# Nanobody mutations at the surface of a bacterial metallopeptidase

The target, a bacterial metallopeptidase domain-containing protein, presents a site where leucine and valine side chains lie among charged and polar groups. A binder must cover the nonpolar surface while leaving the neighboring polar groups with partners or access to water. All structures and binding outcomes here are computed predictions rather than measurements.

Target sequence: MAPPVDPPAFVNIGGKRIPVVVVDAMPGRLAEYDPEKRKIKILRELLQDKQVFRDTLVHEVIHCALDLAGISFNTSGVLSEKIEEQVVTAVETLAAPAIIRVWRI

Starting nanobody sequence: EVQLVESGGGLVQPGGSLRLSCAASDYTFSSYNMGWYRQAPGKGREFVAAINTGGRRIYADSVKGRFTISRDNSKNTVYLQMNSLRAEDTAVYYCAALTRPSWEADYWGQGTQVTVSS

The two are predicted to dock like this:
């Protein structure tokens, strides 16, 4: 059995330190970005698999970026909730792998 | 719209096994993460297990090593093999279709009762 992922305590997004908090319970989802407290919450079970954890964290990082840019449905209403989720999913699935690879050059 | 129908629940003695099935009505089943949750009387709905589209699995600590989630995309079905059942596993078990990658439950089944009692 592989050891659990050791998550970062925070991620830097737009010059801000955004905490990554591991929780033992989260109804109805396994991860979220909390815009009111500006933190990312990850259910402990997600630490079982590195790929699952990474993909999930990237998704929440993108939500945080939209919140910090002031265009999230939570802050300005520039994006509807549905459109925001579509944007985040598109960036996470289509762009993020390429961005990560480019960044490591 | 995704419809999810659970089956396979029942009464079983401690130490026994059950296999739950969840059949999905939607051709796009293979694009969802799938999960199992459970709810004991008077308690909130609790995460049990999830499987992503690539077949990677995660489990609640309370069931790890005893339960196995799997999926068969050709049958639009997700399974939960439950071994070494205990009284505390008694609950209504719900199948869920989860968004990628936030794992938010968009669709729930009706539930199937699992009762572990001697």
């Amino acid at each position: 059995m592989a050891p659990p992922v050791d998550p970062p305590a925070f991620v830097n997004i737009g010059g801000k330190r955004i905490p990554v908090v591991v929780v033992d319970a989260m109804p109805g989802r396994l991860a979220e970005y909390d815009p009111e407290k500006r933190k990312i919450k990850i259910l402990r079970e997600l630490l079982q698999d590195k790929q699952v954890f990474r993909d999930t964290l990237v998704h929440e990082v993108i939500h945080c970026a939209l919140d910090l840019a002031g265009i999230s449905f939570n802050t300005s209403g520039v994006l509807s909730e549905k459109i925001e989720e579509q944007v985040v999913t598109a960036v996470e699935t289509l762009a993020a792998p390429a961005i990560i690879r480019v960044w490591r050059i | 719209e995704v419809q999810l129908v659970e089956s396979g629940g029942g009464l079983v003695q401690p130490g026994g096994s059950l296999r739950l099935s969840c059949a999905a009505s939607d051709y796009t089943f293979s694009s969802y993460n799938m999960g199992w949750y459970r709810q004991a009387p008077g308690k909130g709905r609790e995460f049990v297990a999830a499987i992503n589209t690539g077949g990677r699995r995660i489990y609640a600590d309370s069931v790890k090593g005893r339960f196995t989630i799997s999926r068969d995309n050709s049958k639009n079905t997700v399974y939960l093999q439950m071994n070494s059942l205990r009284a505390e596993d008694t609950a209504v078990y719900y199948c869920a279709a989860l968004t990628r990658p936030s794992w938010e439950a968009d669709y729930w089944g009706q539930g199937t009762q699992v009762t572990v009692s001697s």

Numbering is sequential along each chain and follows no antibody scheme. In the starting model, binder framework residue F47 rests against target L30, L43 and E45. The binder's CDR2 loop meets the target between L46 and V52, while CDR3 reaches target residues including G28, R29, L30 and H59.

Each design is made from, and compared with, the template, meaning the best design so far. Mutations are carried forward only when they improve on it.

## R56->T and W103->V

Binding under R56->T and W103->V is predicted to be impaired. In the template, binder R56 forms a salt bridge with target D49 and a hydrogen bond to Q51. Binder W103 covers target L30, L46 and V52 and hydrogen-bonds to target T56. The variant cannot be placed reliably, and the effects of shortening the two side chains cannot be separated.

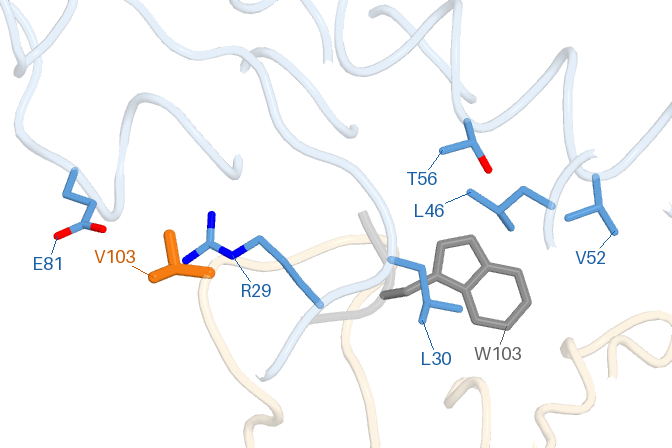
W103->V laid onto the template's pose, with the old side chain gray, the new one orange and target residues including L30, L46, V52 and T56 blue. Only one of the repeated predictions is pictured each time, with dashes for its possible hydrogen bonds; the text goes by what most predictions agree on, which may be fewer bonds.

## R57->T and Y59->H

For the R57->T and Y59->H variant, predicted affinity rises, and this design becomes the template. Binder position 57 only grazes target Q48 before and after, and position 59 keeps its backbone hydrogen bond to that residue. These unchanged contacts do not explain the gain.

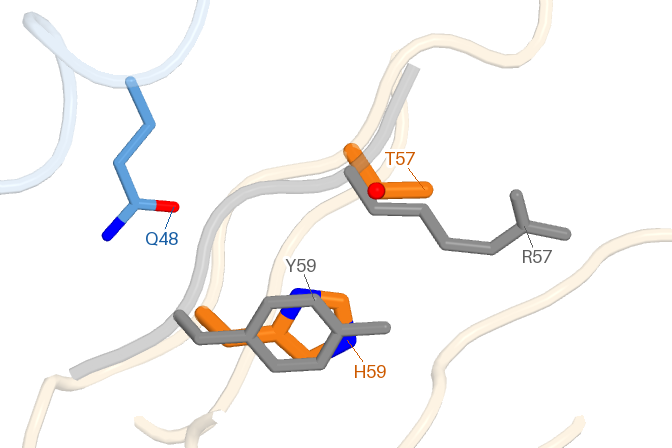
R57->T and Y59->H beside target Q48.

## R56->Y

The R56->Y form is predicted to perform far worse than the template. The binder's arginine pairs with target D49, bonds to Q51 and lies against V52, whereas the tyrosine variant has no dependable modeled position. A rigid, neutral ring is presumably a poor substitute for a flexible cation beside an aspartate.

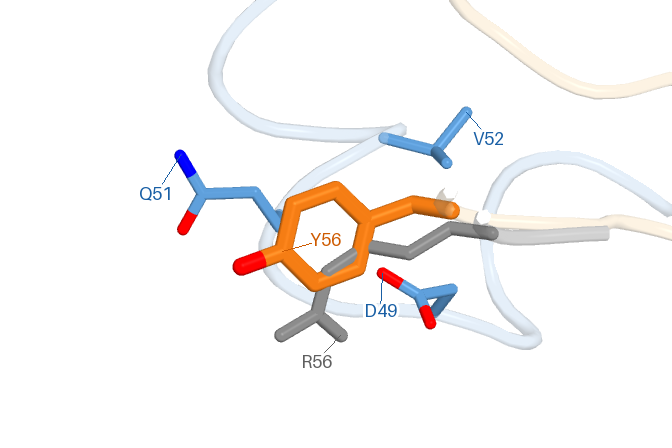
R56->Y with target D49, Q51 and V52.

## R56->L and I58->Q

With R56->L and I58->Q, the binder is expected to bind far less avidly. Leucine removes the charge facing target D49, while glutamine puts a polar amide where binder I58 fits against target E45, L46 and Q48. No reliable complex emerges, and either mutation could be responsible.

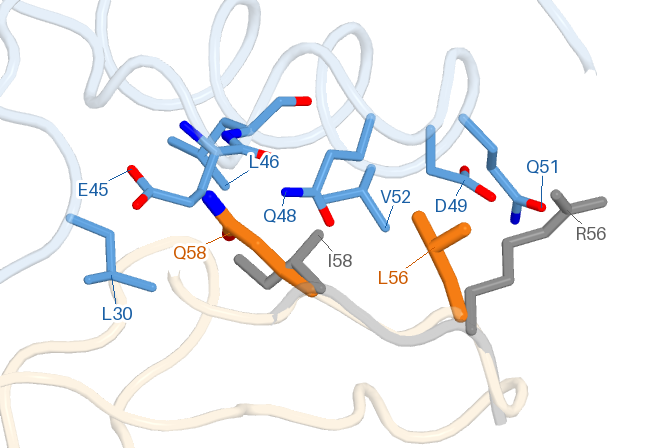
R56->L and I58->Q laid onto the template's pose, near target E45, L46, Q48, D49 and Q51.

## W103->E

With W103->E in place, modeling suggests that the binder holds the target about as well as before. The tryptophan's nonpolar contacts disappear and the binder shifts, so that E103 makes a backbone hydrogen bond with target E81 despite their like charges. Binder Y37 gains contacts with target P27 and G28, while binder E104 loses its salt bridge to target R29. The rearrangement may offset the losses, so the result does not show that glutamate suits the original pocket.

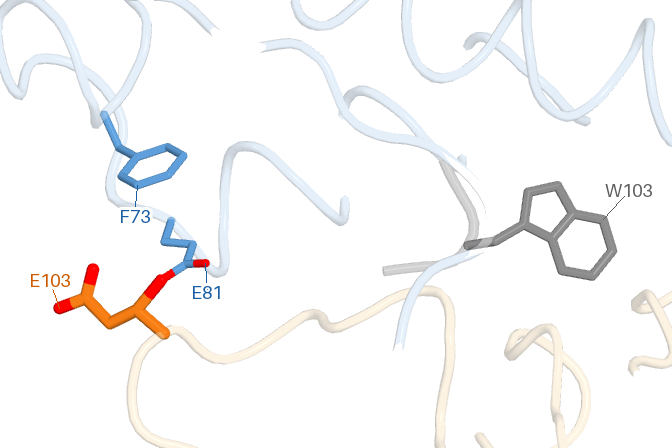
W103->E near target F73 and E81, with the template laid onto the new pose.

## R56->L

After R56->L, the binder is predicted to bind far more loosely, and its placement becomes uncertain. Leucine can reproduce neither the salt bridge to target D49 nor the hydrogen bond to Q51. This mutation alone is enough for a large loss, so its earlier pairing with I58->Q says little about that glutamine.

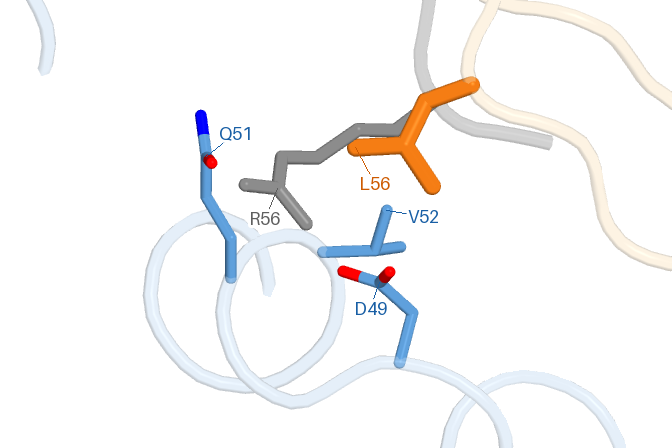
R56->L with target D49, Q51 and V52.

## R56->K and P101->Y

Predicted binding under R56->K and P101->Y is roughly preserved. Lysine keeps a positive charge against target D49 and Q51, although the salt bridge and hydrogen bond are lost. Tyrosine retains the proline's contacts with target H59 and E92 and trades D55 for T93. Binder S102 gains hydrogen bonds to target L30 and E60, which may compensate for weaker interactions at binder position 56.

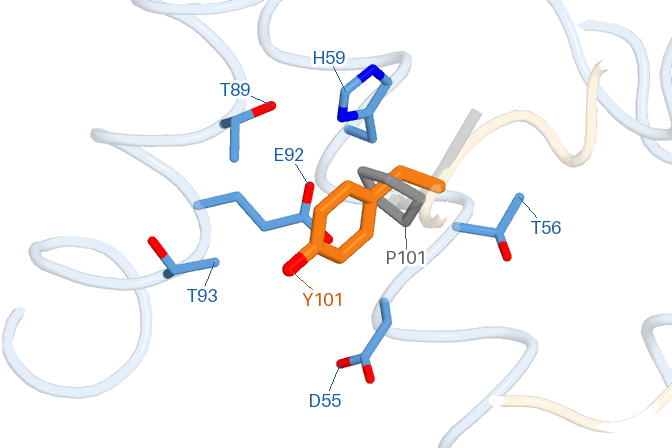
P101->Y among target D55, H59, E92 and T93.

## R100->I and E104->R

For the R100->I and E104->R variant, computed affinity stays about level. Binder position 100 goes from brushing target H59 and T89 to a backbone hydrogen bond with T89. The charge reversal at binder position 104 exchanges a salt bridge with target R29 for one with E81. Either charge thus finds one attractive and one repulsive neighbor, which may explain the balance.

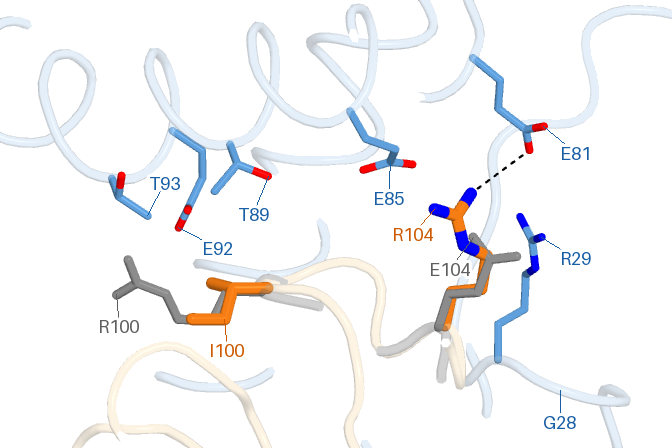
R100->I and E104->R with target residues including R29, E81 and T89.

## G54->D and A105->I

The form with G54->D and A105->I is predicted to perform better than the template, and replaces it. Binder position 54, previously without a steady partner, now lightly touches target Q51. Where the alanine only skims target G28, binder I105 lies against it and makes a hydrogen bond between backbones. The larger side chain may steady this pairing, although neither mutation is tested alone.

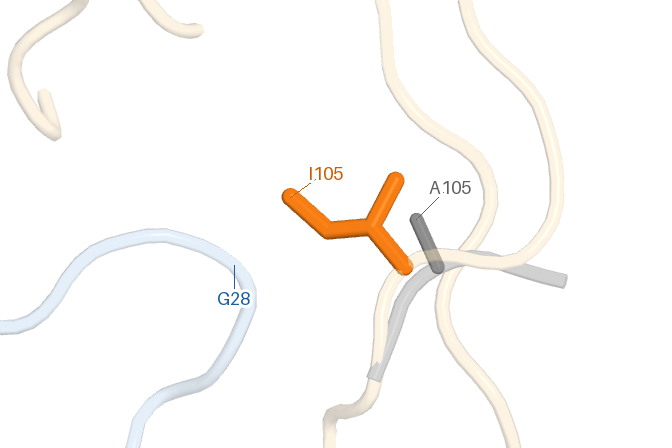
A105->I beside target G28.

## R56->G and S102->F

With R56->G and S102->F, the binder is expected to bind far less avidly, and modeling finds no convincing arrangement. Glycine deletes the side chain that engages target D49, Q51 and V52, while phenylalanine adds bulk where serine meets target H59. Earlier results make the missing arginine a likely cause, but crowding may contribute.

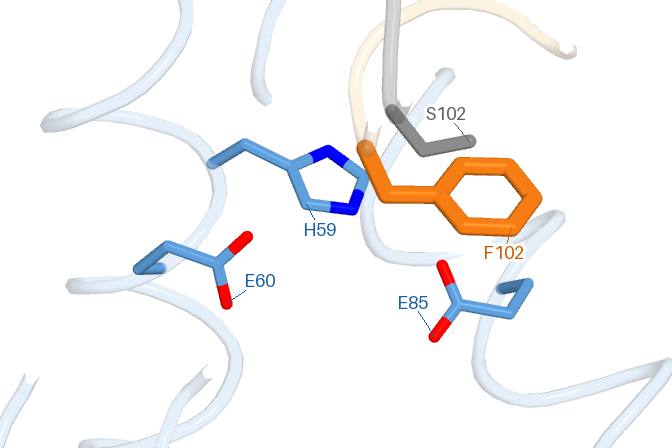
S102->F near target H59, E60 and E85.

## W103->M

With W103->M in place, the modeled binder holds the target less well. The binder moves, and methionine makes a backbone hydrogen bond to target R29 instead of covering L30, L46 and V52 and bonding to T56. Binder L98 and R100 pick up contacts with target L30 and H59, respectively. Unlike the shift with glutamate, this one apparently fails to repay the loss of the indole ring.

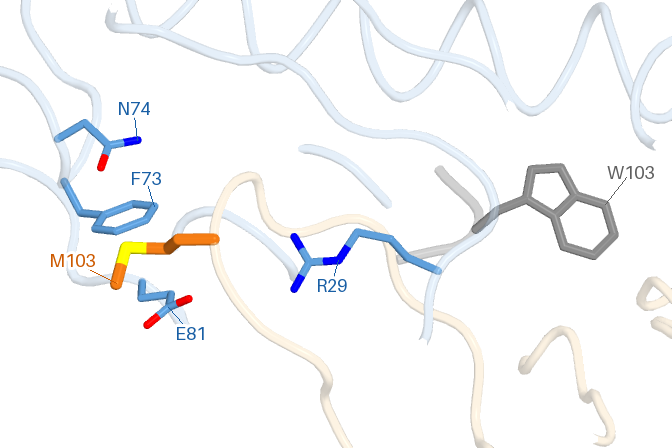
W103->M near target R29, F73, N74 and E81, with the template laid onto the new pose.

## I58->V and E104->D

After I58->V and E104->D, the binder is predicted to bind much as before. Valine still meets target E45, L46 and Q48, and aspartate keeps the salt bridge to target R29, though near the like charge of E85. Binder L98 and W103 gain interactions with target L30, while binder R56 loses touch with target V52. Both shorter side chains seem to retain the chemistry that matters.

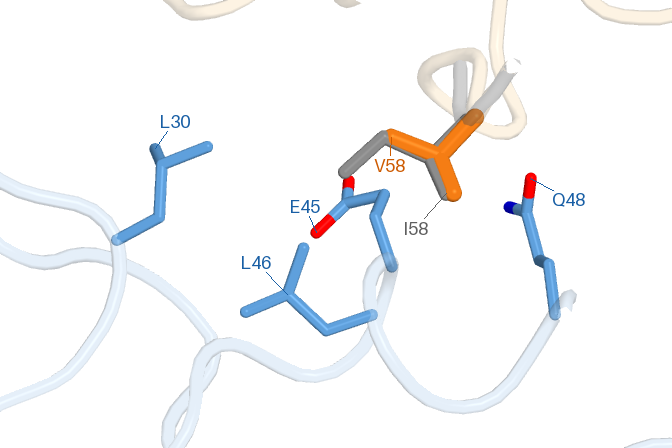
I58->V with target L30, E45, L46 and Q48.

## I58->S and P101->E

Binding under I58->S and P101->E is predicted to be severely impaired, with no trustworthy pose. Serine offers little nonpolar surface to target L46 and its neighbors. Glutamate brings a negative charge to where proline touches target H59, T89 and the acidic E92. Lost packing and repulsion are both plausible causes.

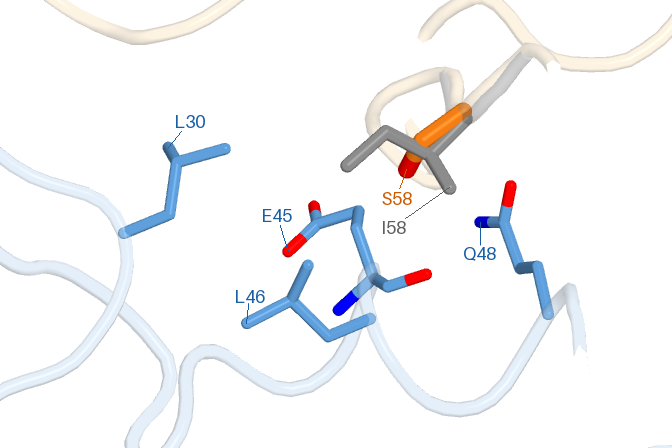
I58->S laid onto the template's pose, near target L30, E45, L46 and Q48.

## I58->K and E104->I

For the I58->K and E104->I variant, predicted affinity falls steeply. Lysine introduces a charge where isoleucine contacts target E45, L46 and Q48, and the second mutation removes the salt bridge to target R29. Burying a charge against leucine could be costly, but the complex is too uncertain to assign the loss.

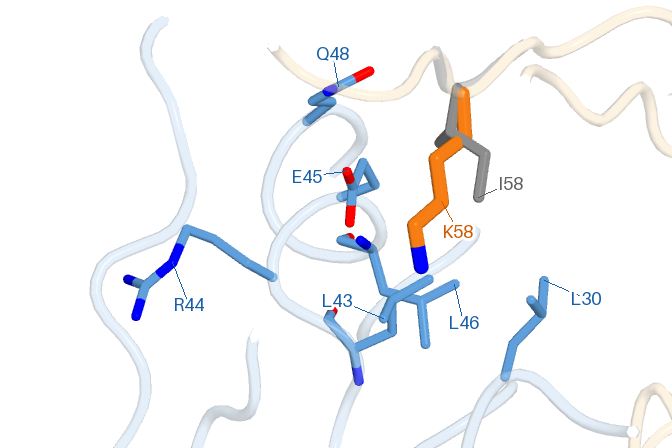
I58->K laid onto the template's pose, near target residues including E45, L46 and Q48.

## T53->I

The T53->I form is predicted to perform on a par with the template. Neither side chain makes lasting contact with the target, which probably explains why exchanging a hydroxyl for more hydrocarbon has little effect.

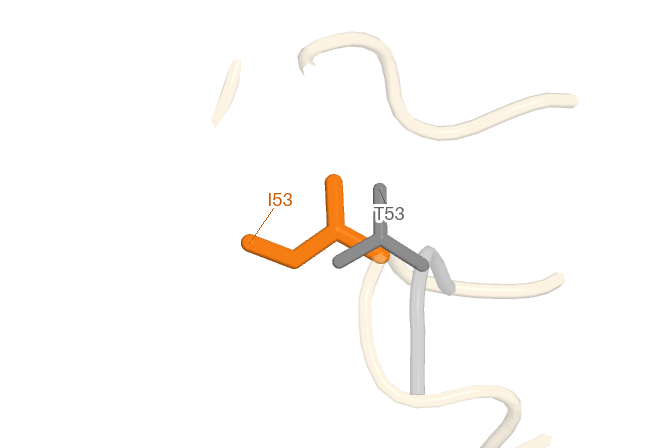
T53->I, with no target residue close enough to be drawn.

## T57->I

With T57->I, the binder is expected to bind less avidly. Both residues make only glancing contact with target Q48, so the interface offers no explanation. A small polar side chain may simply suit this part of the binder's loop better.

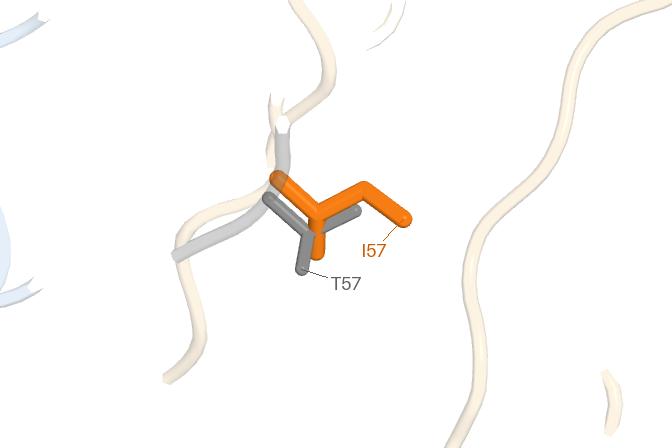
T57->I, with no target residue near enough to appear.

## R100->N and W103->L

With R100->N and W103->L in place, the prediction is for poorer binding. Where arginine merely brushes target T89, asparagine hydrogen-bonds to target H59 and E85, and binder P101 gains backbone bonds with target L30 and A31. Leucine, however, lies against target E85, away from the nonpolar patch that tryptophan covers. That loss may outweigh the new bonds, although the mutations are not separated.

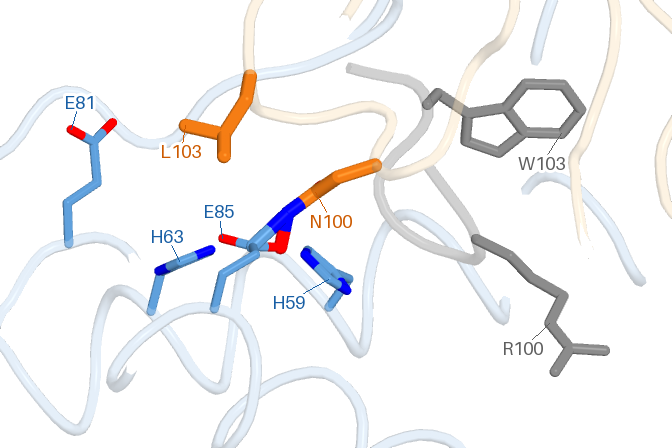
R100->N and W103->L near target H59, H63, E81 and E85, with the template laid onto the new pose.

## R56->N

After R56->N, the binder is predicted to bind more loosely. Asparagine still touches target D49 and hydrogen-bonds to Q51, but loses the salt bridge and the V52 contact. Binder P101 also parts from target T89. The penalty is milder than with leucine or tyrosine, suggesting that an amide does part of the arginine's work.

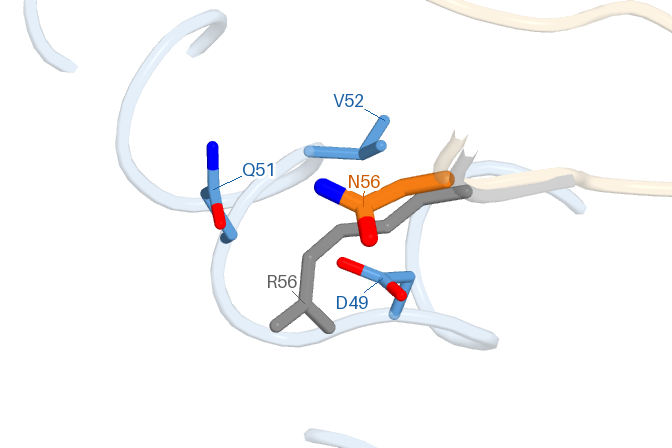
R56->N with target D49, Q51 and V52.

## P101->G

Binding under P101->G is predicted to be greatly improved, and the mutation is kept. Proline presses against target H59, T89 and E92, whereas glycine only skims T56, H59, E60 and E92. The gain appears next door, where binder S102 forms backbone hydrogen bonds with target L30 and A31 and a further bond to E60. Removing the proline ring probably lets the loop settle against the target's backbone. The earlier tyrosine variant, which also gains S102 bonds, fits this reading.

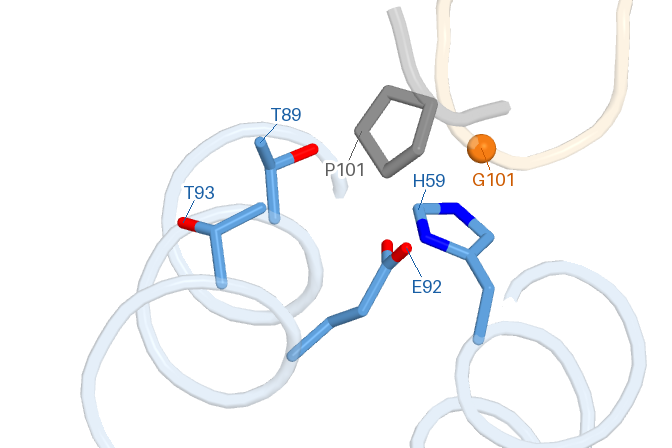
P101->G among target H59, T89, E92 and T93.

## R57->T, Y59->H, G54->D, A105->I and P101->G together

The best design overall carries these five mutations. It is predicted to bind far better than the starting nanobody, and its interface is modeled with confidence.

Final sequence: EVQLVESGGGLVQPGGSLRLSCAASDYTFSSYNMGWYRQAPGKGREFVAAINTDGRTIHADSVKGRFTISRDNSKNTVYLQMNSLRAEDTAVYYCAALTRGSWEIDYWGQGTQVTVSS

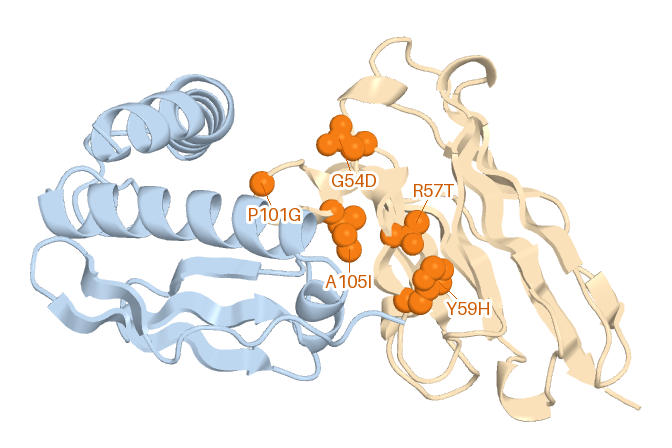
The final complex, with the target pale blue, the binder pale orange and side chains that differ from the start shown as orange spheres.

## What the predictions favor

In CDR2, the predictions favor arginine at binder position 56, facing target D49 and Q51. Lysine is tolerated alongside P101->Y, but every design with an uncharged residue here fares worse. Binder position 58 suits isoleucine or valine against target L46. Polar or charged replacements accompany large predicted losses, though always with a second mutation. Threonine is preferred to isoleucine at binder position 57, and in the final model binder D54 and H59 hydrogen-bond to target Q51 and Q48, respectively.

Binder F47, which is never varied, and W103 cover the target's nonpolar surface around L30. Smaller nonpolar replacements for W103 are best avoided, and glutamate breaks even only with a shifted pose.

Elsewhere in CDR3, the predictions favor glycine at 101, with S102 bonding to the backbone of target L30 and A31, and I105 pairing with target G28. An acid at binder position 104 complements target R29, although arginine can find another partner. Overall, the favored binder keeps its positive charge beside target D49, covers the leucine patch with aromatic rings and leaves CDR3 free to meet the target's backbone.